# Designing a minibinder against a Morganella DeoR family transcriptional regulator

Target sequence: MNPIKRKEYILDLLNQQGEVSVQDLADTLNVTSETIRRDLSILEKEGEIIKIHGGAKKKKRERKSDVEVKSVRSGVENG

Starting binder sequence: PSPEAERLAREIQRRLEEAKRKGPKAFEREIERAAREIRRSPLALEVSEYLMREMRKIKLGKSPAGRLARRFLLLLGLIAFERRQALRAAQ

Folding the sequences together gives this model.
Amino acid sequence: MNPIKRKEYILDLLNQQGEVSVQDLADTLNVTSETIRRDLSILEKEGEIIKIHGGAKKKKRERKSDVEVKSVRSGVENG
Amino acid sequence: PSPEAERLAREIQRRLEEAKRKGPKAFEREIERAAREIRRSPLALEVSEYLMREMRKIKLGKSPAGRLARRFLLLLGLIAFERRQALRAAQ
Repeated sequence: MNPIKRKEYILDLLNQQGEVSVQDLADTLNVTSETIRRDLSILEKEGEIIKIHGGAKKKKRERKSDVEVKSVRSGVENG
Repeated sequence: PSPEAERLAREIQRRLEEAKRKGPKAFEREIERAAREIRRSPLALEVSEYLMREMRKIKLGKSPAGRLARRFLLLLGLIAFERRQALRAAQ
């Protein structure tokens, strides 16, 4: 599995299961823990996840006020 | 899920429980066999999603069996991911 697909899988897994372990991912994908930690660091830098000790968890949804402000702008721009 | 997907999933659950009682090596082998069986099935997405939902209801321990069960959960997630990607590519 190439690194791009591996990161997409990690995101899908987080969306489905909420949290992932570095060790469990490494064992399942037959890669090193270092490879998984690198992937998680990239995803965190991209703002996609929250790193925790030994893993990562799903990023919280944007706050309701932030989403509402963006929706108003989007509606004005499109409408 | 369809009755057919539910029957396959429950059969796989029974086999995994039996293999778990035989020890970690038997459990690991049956996990790998189950993943291959699900992956080749036209019901792969339904079966994997059903089994993931069922497994999330149980607290998985830190024992060798618990770690293997978490590996199976990730394999189910991978199968579901692959099938969703294939459906998206067909657009």

Every structure described here, and every gain or loss in binding, is a computational estimate rather than a measurement.

## Round 1

The binder's R67 forms salt bridges with target D24 and D27, and its F81 packs against target E8, Y9 and D12. What do R67Q and F81V do to predicted binding?

Result: They impair it, and the starting design remains the incumbent. No reliable pose emerges. Losing both a positive charge and a broad aromatic surface may be responsible.

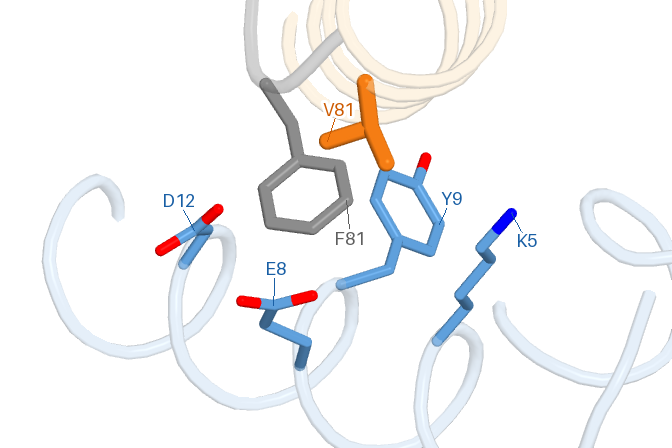
F81V is shown with target K5, E8, Y9 and D12, with the old side chain gray, the new one orange and target residues blue. Here and below, any dashes link polar atoms that lie close in one sampled model; the discussion ignores those that don't recur across predictions.

## Round 2

The binder's M52 grazes target Q17, while its G77 lightly touches target Y9 and D12. Could M52S with G77W boost predicted affinity?

Result: Yes, binding likely improves, and this variant becomes the incumbent. S52 makes no lasting contact, but W77, on helix 4, packs against target Y9, L13 and Q16 and hydrogen-bonds to D12. The large ring plausibly fills space that glycine left empty, although neither mutation is tested alone.

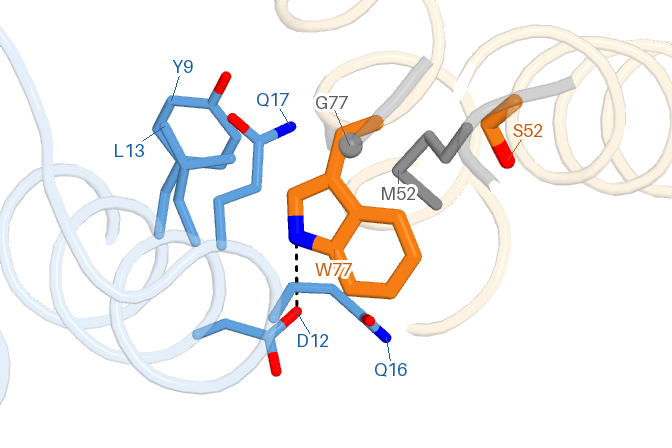
G77W and M52S are shown with target Y9, D12, L13, Q16 and Q17.

## Round 3

The binder's E6, I31 and S52 have no steady contact with the target. Would a variant carrying E6K, I31V and S52H lose grip?

Result: No, its predicted grip tightens greatly, and all three mutations are carried forward. H52 brushes target Q16, while K6 and V31 stay off the interface. The contacts do not explain so large a gain.

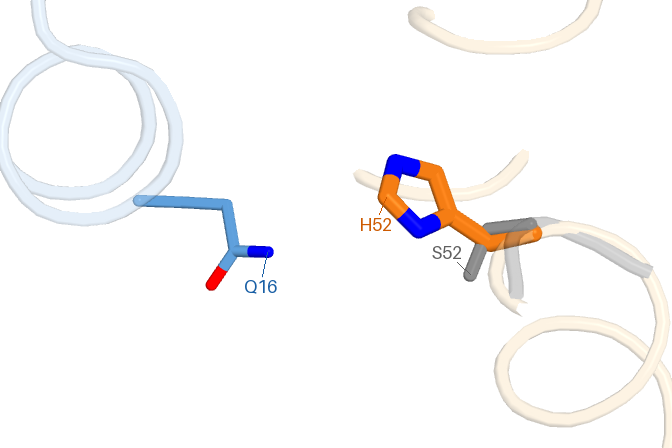
S52H is shown with target Q16.

## Round 4

On binder helix 4, L75 rests on target T28, L78 on target M1, Y9 and L29, and F81 on target M1, E8, Y9 and D12. Binder R84 forms a salt bridge with that same D12. How do L75H, L78E, F81I and R84F affect binding?

Result: Predicted binding falls sharply, with no dependable pose, and the incumbent stays. Likely costs include placing a charge against a hydrophobic patch and removing the salt bridge.

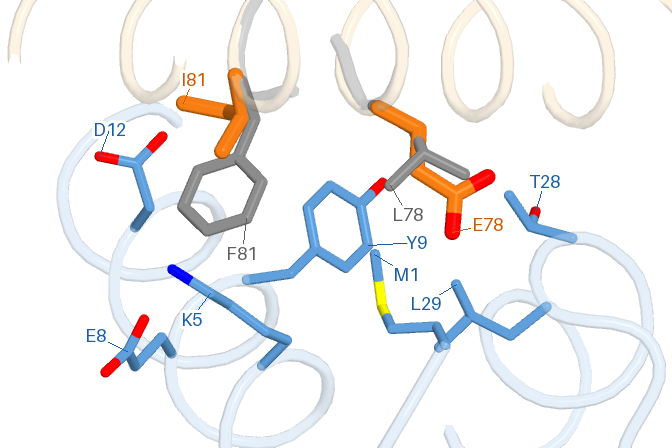
F81I and L78E are shown with target M1, K5, E8, Y9, D12, T28 and L29.

## Round 5

Binder R71 skims target D27 and T28, binder L75 packs against T28, and binder L78 covers target M1, Y9 and L29. Could R71L, L75F and L78Y strengthen binding?

Result: No, predicted binding is much weaker, and the incumbent holds. L71 meets target D24 and D27, and F75 keeps T28. Y78 retains target M1 and Y9 but loses L29. The aromatic rings may fit less well than the leucines they replace.

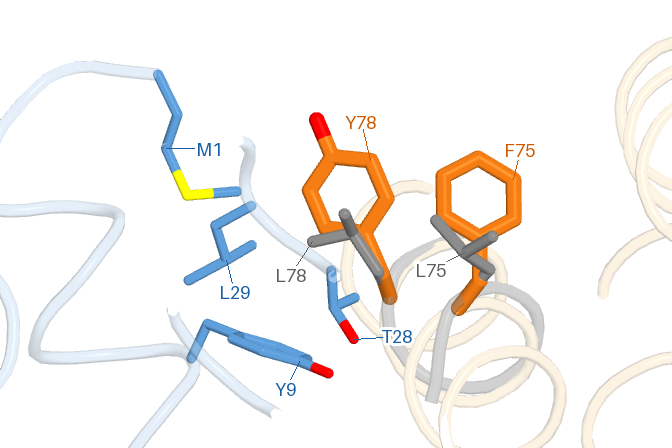
L78Y and L75F are shown with target M1, Y9, T28 and L29.

## Round 6

Binder L74 packs against target L13, D24 and T28 and has a backbone hydrogen bond with Y9. Binder R71 grazes target D27 and T28, binder L78 covers target M1, Y9 and L29, and binder Q91 has no steady partner. Would R71F, L74E, L78A and Q91E loosen the grip?

Result: Yes, the modelled grip loosens greatly, and the mutations are dropped. No trustworthy pose is found. Glutamate at 74 probably suits neither the target's nonpolar L13 nor its acidic D24, and alanine at 78 offers little packing surface.

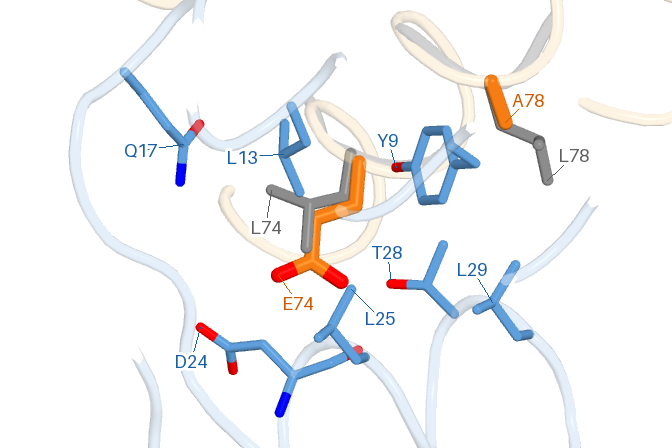
L74E and L78A are shown with target Y9, L13, Q17, D24, L25, T28 and L29.

## Round 7

The incumbent still has R71 near target D27 and T28, L75 against target T28, and L78 against target M1, Y9 and L29. What do R71H, L75M and L78Y mean for binding?

Result: They are predicted to impair it, so the incumbent stays. H71 packs against and hydrogen-bonds to target T28, which M75 only brushes, and binder L74 gains target L25. Y78 again touches target M1 and Y9 without L29. The new contacts apparently fail to replace the leucines' packing.

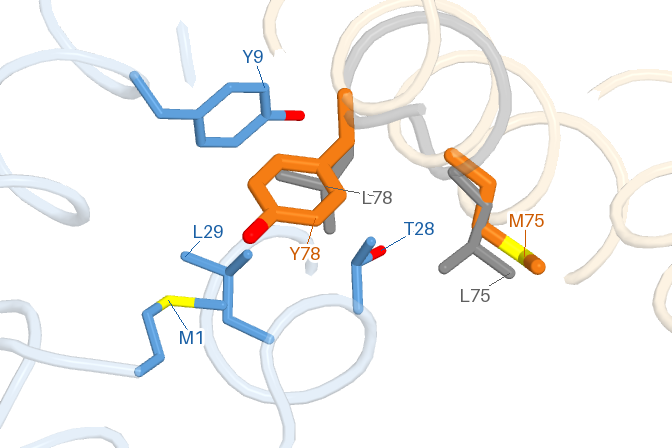
L78Y and L75M are shown with target M1, Y9, T28 and L29.

## Round 8

Binder R71 lightly touches target D27 and T28, and binder E82 grazes target M1. The binder's L78 covers target M1, Y9 and L29, and its R84 pairs with target D12. Could R71K, L78H, E82S and R84V raise affinity?

Result: No, computed affinity drops steeply, and the incumbent is kept. The binder adopts a different pose in which none of the new residues holds a target contact. Removing a hydrophobic anchor and a salt bridge together may undo the original arrangement.

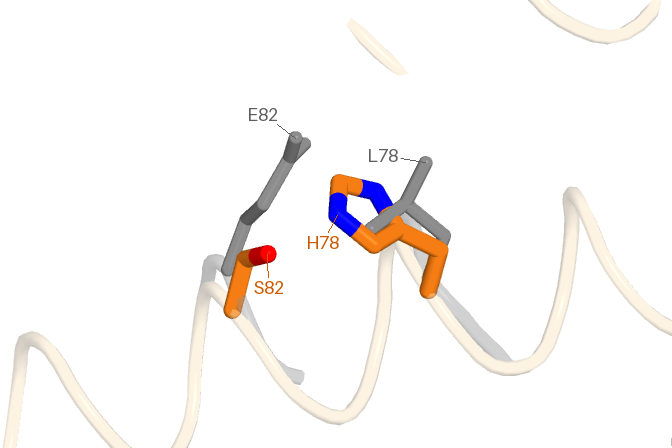
L78H and E82S are shown, with no target residue close enough to draw.

## Round 9

Binder K59 lies in a loop without steady target contact. Binder W77 packs against target Y9, D12, L13 and Q16 and hydrogen-bonds to D12. If K59V and W77R were made, would the binder lose grip?

Result: Yes, its predicted grip weakens greatly, and the incumbent stands. R77 keeps target L13 and Q16 and forms a salt bridge with D12, but loses Y9. Binder R84 also loses its own bridge to D12. The likely trade is poor: D12 merely changes partners while aromatic packing disappears.

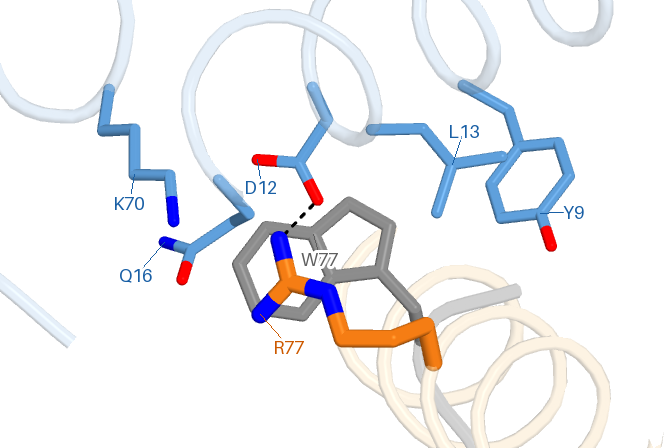
W77R is shown with target Y9, D12, L13, Q16 and K70.

## Round 10

Binder L8, F27 and L73 have no steady target contacts, whereas W77 engages target Y9, D12, L13 and Q16. How does binding respond to L8F, F27Y, L73V and W77P?

Result: It is predicted to suffer badly, and nothing is carried forward. P77 touches only target L13, and binder F81 loses target D12. Proline lacks tryptophan's broad surface and may also distort helix 4.

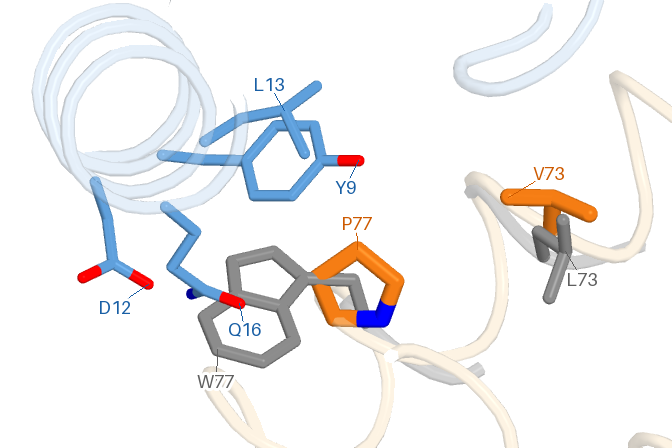
W77P and L73V are shown with target Y9, D12, L13 and Q16.

## Round 11

Binder P24 and S48 lack steady target contacts, and binder Q85 just reaches target K5 and E8. Could P24V, S48G and Q85E boost affinity?

Result: Yes, predicted binding improves, making this the new incumbent. V24 and G48 stay off the interface, while E85 lies near the like-charged target E8. Elsewhere, binder H52 gains a hydrogen bond to target Q17, and binder L74 gains packing with target L25. Better seating may outweigh the repulsion, but no single mutation can be credited.

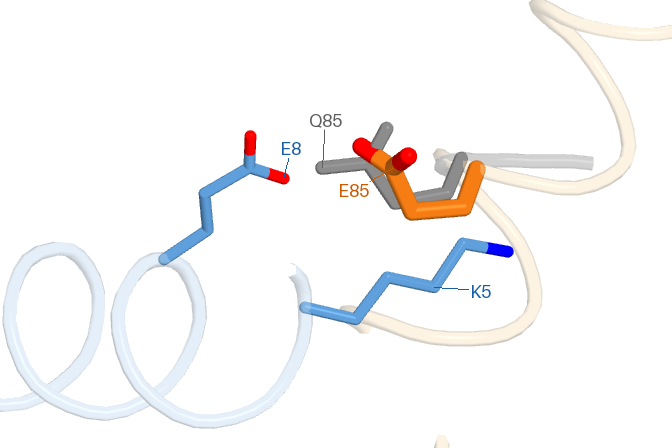
Q85E is shown with target K5 and E8.

## Round 12

Binder R56 packs against target Q17 and hydrogen-bonds to its backbone. Binder R71 now forms a salt bridge with target D27, and binder L75 rests on target T28. Would R56L, R71N and L75Y cost the binder its grip?

Result: Yes, the computed grip is far looser, and the incumbent remains. The pose shifts, L56 meets target L13, and N71 and Y75 lack steady contacts. Binder H52 trades target Q16 and Q17 for Y9, binder R67 hydrogen-bonds to target N30, and binder R70 loses its bridge to target D24. The replaced residues may help hold the binder in register.

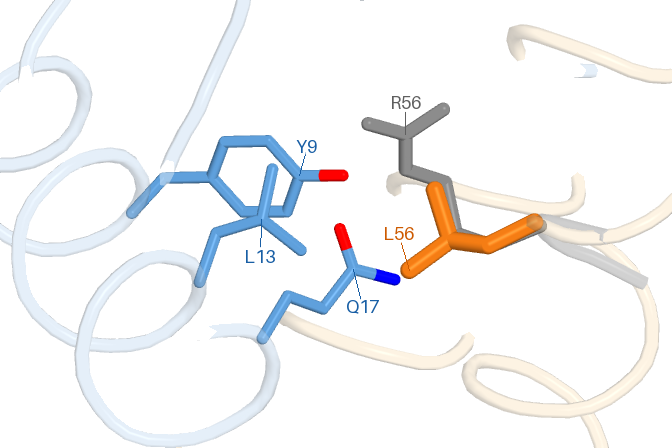
R56L is shown with target Y9, L13 and Q17.

## Round 13

Binder R70 packs against target D24 and forms a salt bridge with it, while binder L78 covers target M1, Y9 and L29. What is the effect of R70F and L78A?

Result: Predicted binding is severely impaired, no reliable pose emerges, and the incumbent stays. The lost charge pair, the reduced hydrophobic bulk or both could account for it.

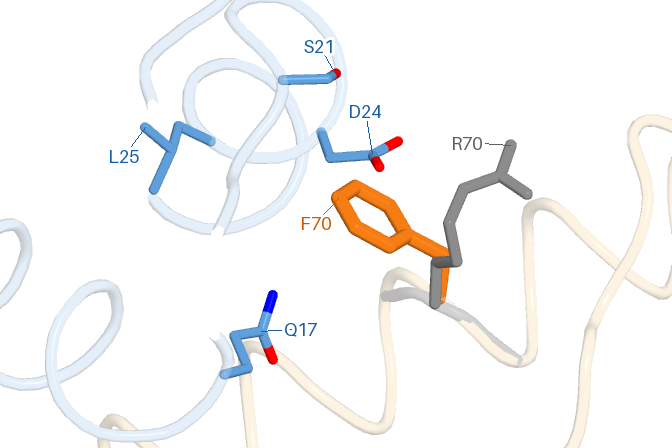
R70F is shown with target Q17, S21, D24 and L25.

## Round 14

Binder R56 holds target Q17, and binder L75 touches target T28. The binder's L78 and F81 share target M1 and Y9, with the leucine also reaching L29 and the phenylalanine E8 and D12. Could R56L, L75M, L78Y and F81I enhance binding?

Result: No, they are expected to reduce it greatly and are discarded. In a shifted pose, L56 meets target L13, M75 disengages, Y78 lies against target M1 and K5, and I81 grazes target K5 and D12. Binder H52 again moves to target Y9, and binder K62 pairs with target D27, while binder R70 loses its bridge to target D24. The resemblance to round 12 suggests a role for the shared R56L or the loss of L75.

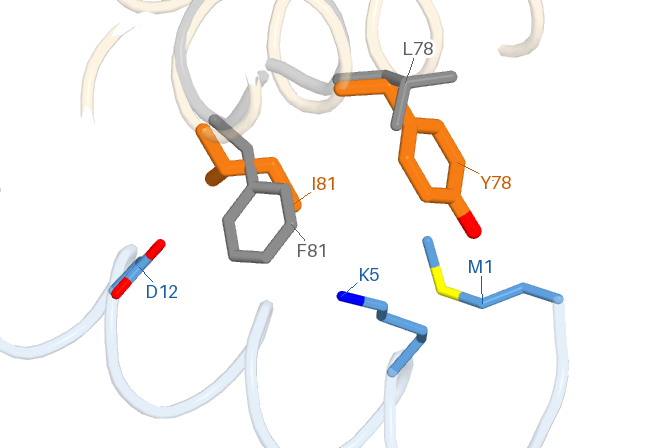
F81I and L78Y are shown with target M1, K5 and D12.

## Round 15

The binder's L8 and Q13 in helix 1, S63 in a loop and L73 in helix 4 all lack steady target contacts. Would L8F, Q13M, S63G and L73A loosen its grip?

Result: No, the predicted grip tightens, and this variant becomes the incumbent. The new residues also lack steady contacts, so the interface offers no explanation. An effect on the binder's own fold is possible.

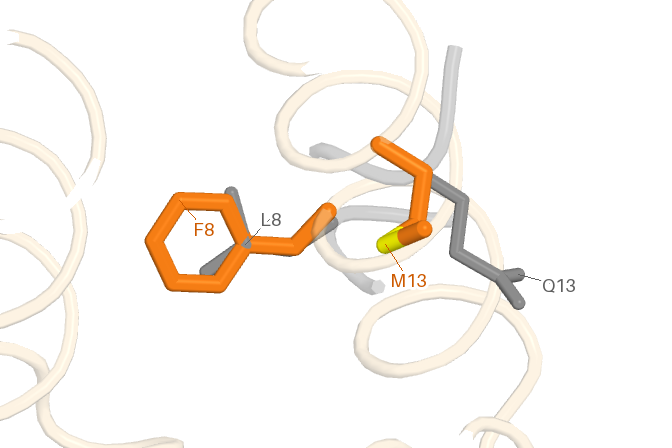
L8F and Q13M are shown, with no target residue near enough to draw.

## Round 16

Binder H52 packs against target Q16, and both it and binder R56 hydrogen-bond to target Q17. Binder L74 nestles among target L13, D24, L25 and T28, with a backbone hydrogen bond to Y9. What do H52Y, R56H and L74F do to binding?

Result: They greatly impair predicted binding, and the incumbent holds. The pose shifts: Y52 packs against target Y9 and Q16, H56 hydrogen-bonds to target Q16 and touches Q17, and F74 moves to target M1, Y9, T28 and L29. Binder R70 and R71 lose their salt bridges. The larger rings may push the binder out of register.

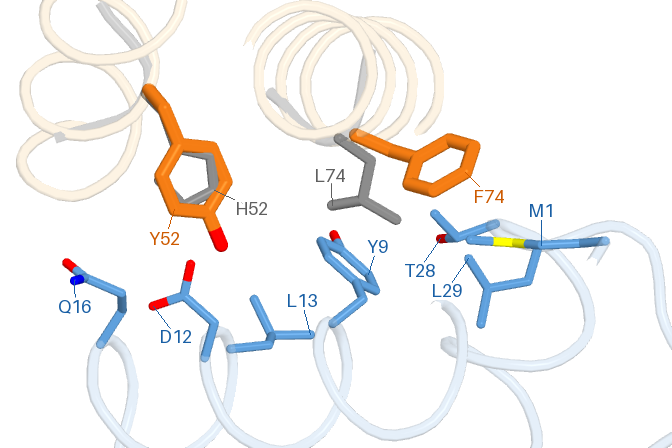
L74F and H52Y are shown with target M1, Y9, D12, L13, Q16, T28 and L29.

## Round 17

Binder H52 contacts target Q16 and Q17, and binder A73 has no steady partner. Binder W77 covers target Y9, L13 and Q16 and hydrogen-bonds to D12. Could H52Q, A73L and W77A increase affinity?

Result: No, modelled affinity falls markedly, and the incumbent stays. Q52 and L73 make no lasting contact, and A77 only skims target Y9 and L13. Binder R56 loses target Q17, and binder R71 its bridge to target D27. Alanine probably leaves a gap that unsettles the surrounding interface, though the other mutations may contribute.

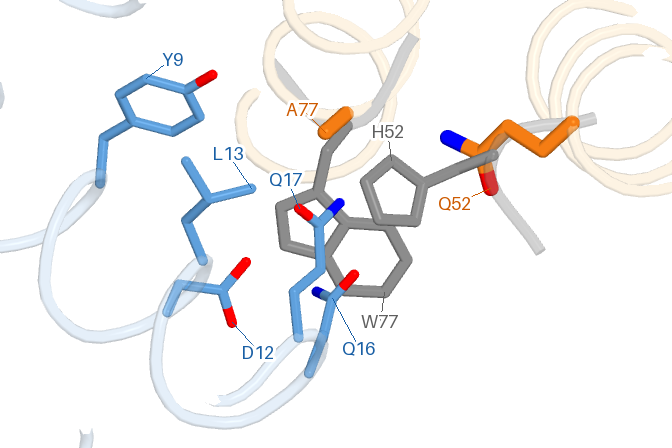
W77A and H52Q are shown with target Y9, D12, L13, Q16 and Q17.

## Round 18

Binder R71 pairs with target D27, while binder L74 contacts target Y9, L13, D24, L25 and T28. If R71H and L74F were made, would the binder lose grip?

Result: Yes, its predicted grip loosens greatly, with no dependable pose, and the incumbent is retained. Mostly neutral histidine is probably a poor partner for aspartate, and phenylalanine may not fit the leucine's site.

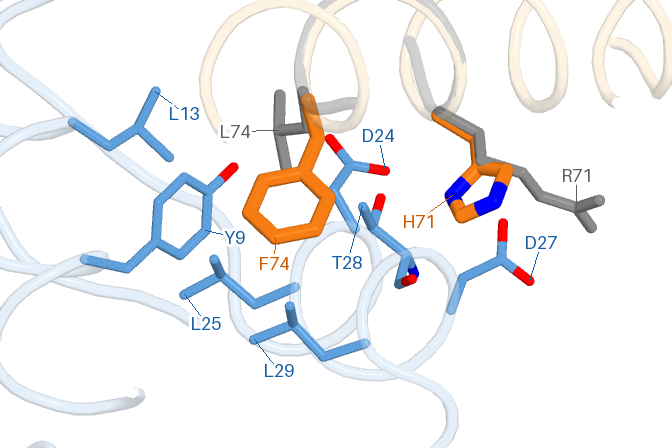
L74F and R71H are shown with target Y9, L13, D24, L25, D27, T28 and L29.

## The best design

The round 15 incumbent is the overall best, with a confidently modelled interface and far better predicted binding than the start. It carries E6K, L8F, Q13M, P24V, I31V, S48G, M52H, S63G, L73A, G77W and Q85E.

Final binder sequence: PSPEAKRFAREIMRRLEEAKRKGVKAFEREVERAAREIRRSPLALEVGEYLHREMRKIKLGKGPAGRLARRFALLLWLIAFERREALRAAQ

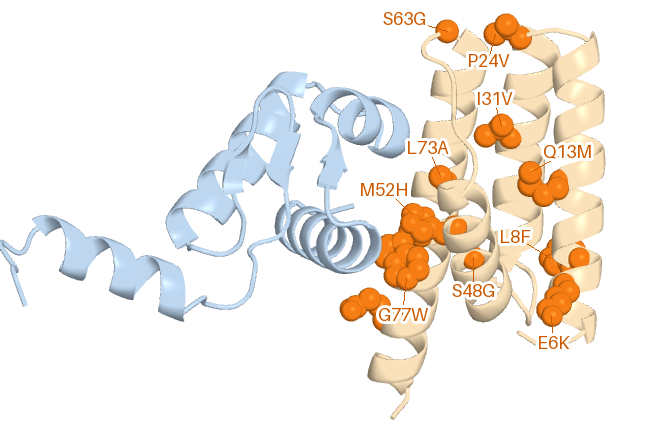
The final complex is shown with the target pale blue, the binder pale orange and side chains that differ from the start as orange spheres.

## What this target wants from a binder

The predictions favor a hydrophobic stripe along binder helix 4. Tryptophan at 77 covers target Y9, L13 and Q16 while hydrogen-bonding to D12. Leucines suit 74, against target L13, D24, L25 and T28; 75, against T28; and 78, against Y9. Phenylalanine at 81 extends the stripe over target E8, Y9 and D12.

Around this stripe, they favor arginines at binder positions 70, 71 and 84, paired respectively with target D24, D27 and D12. On helix 3, histidine at 52 and arginine at 56 supply hydrogen bonds to target Q17. Glutamate is accommodated at binder position 85, where it forms a salt bridge with target K5 in the final model despite nearby E8.

The predictions disfavor variants that replace W77, put aromatic, charged or small residues in place of the interface leucines, or strip away the flanking arginines. Since mutations always come in groups, these preferences are inferences. Positions outside the interface also deserve attention, as every predicted improvement includes a change at one while preserving the central leucines.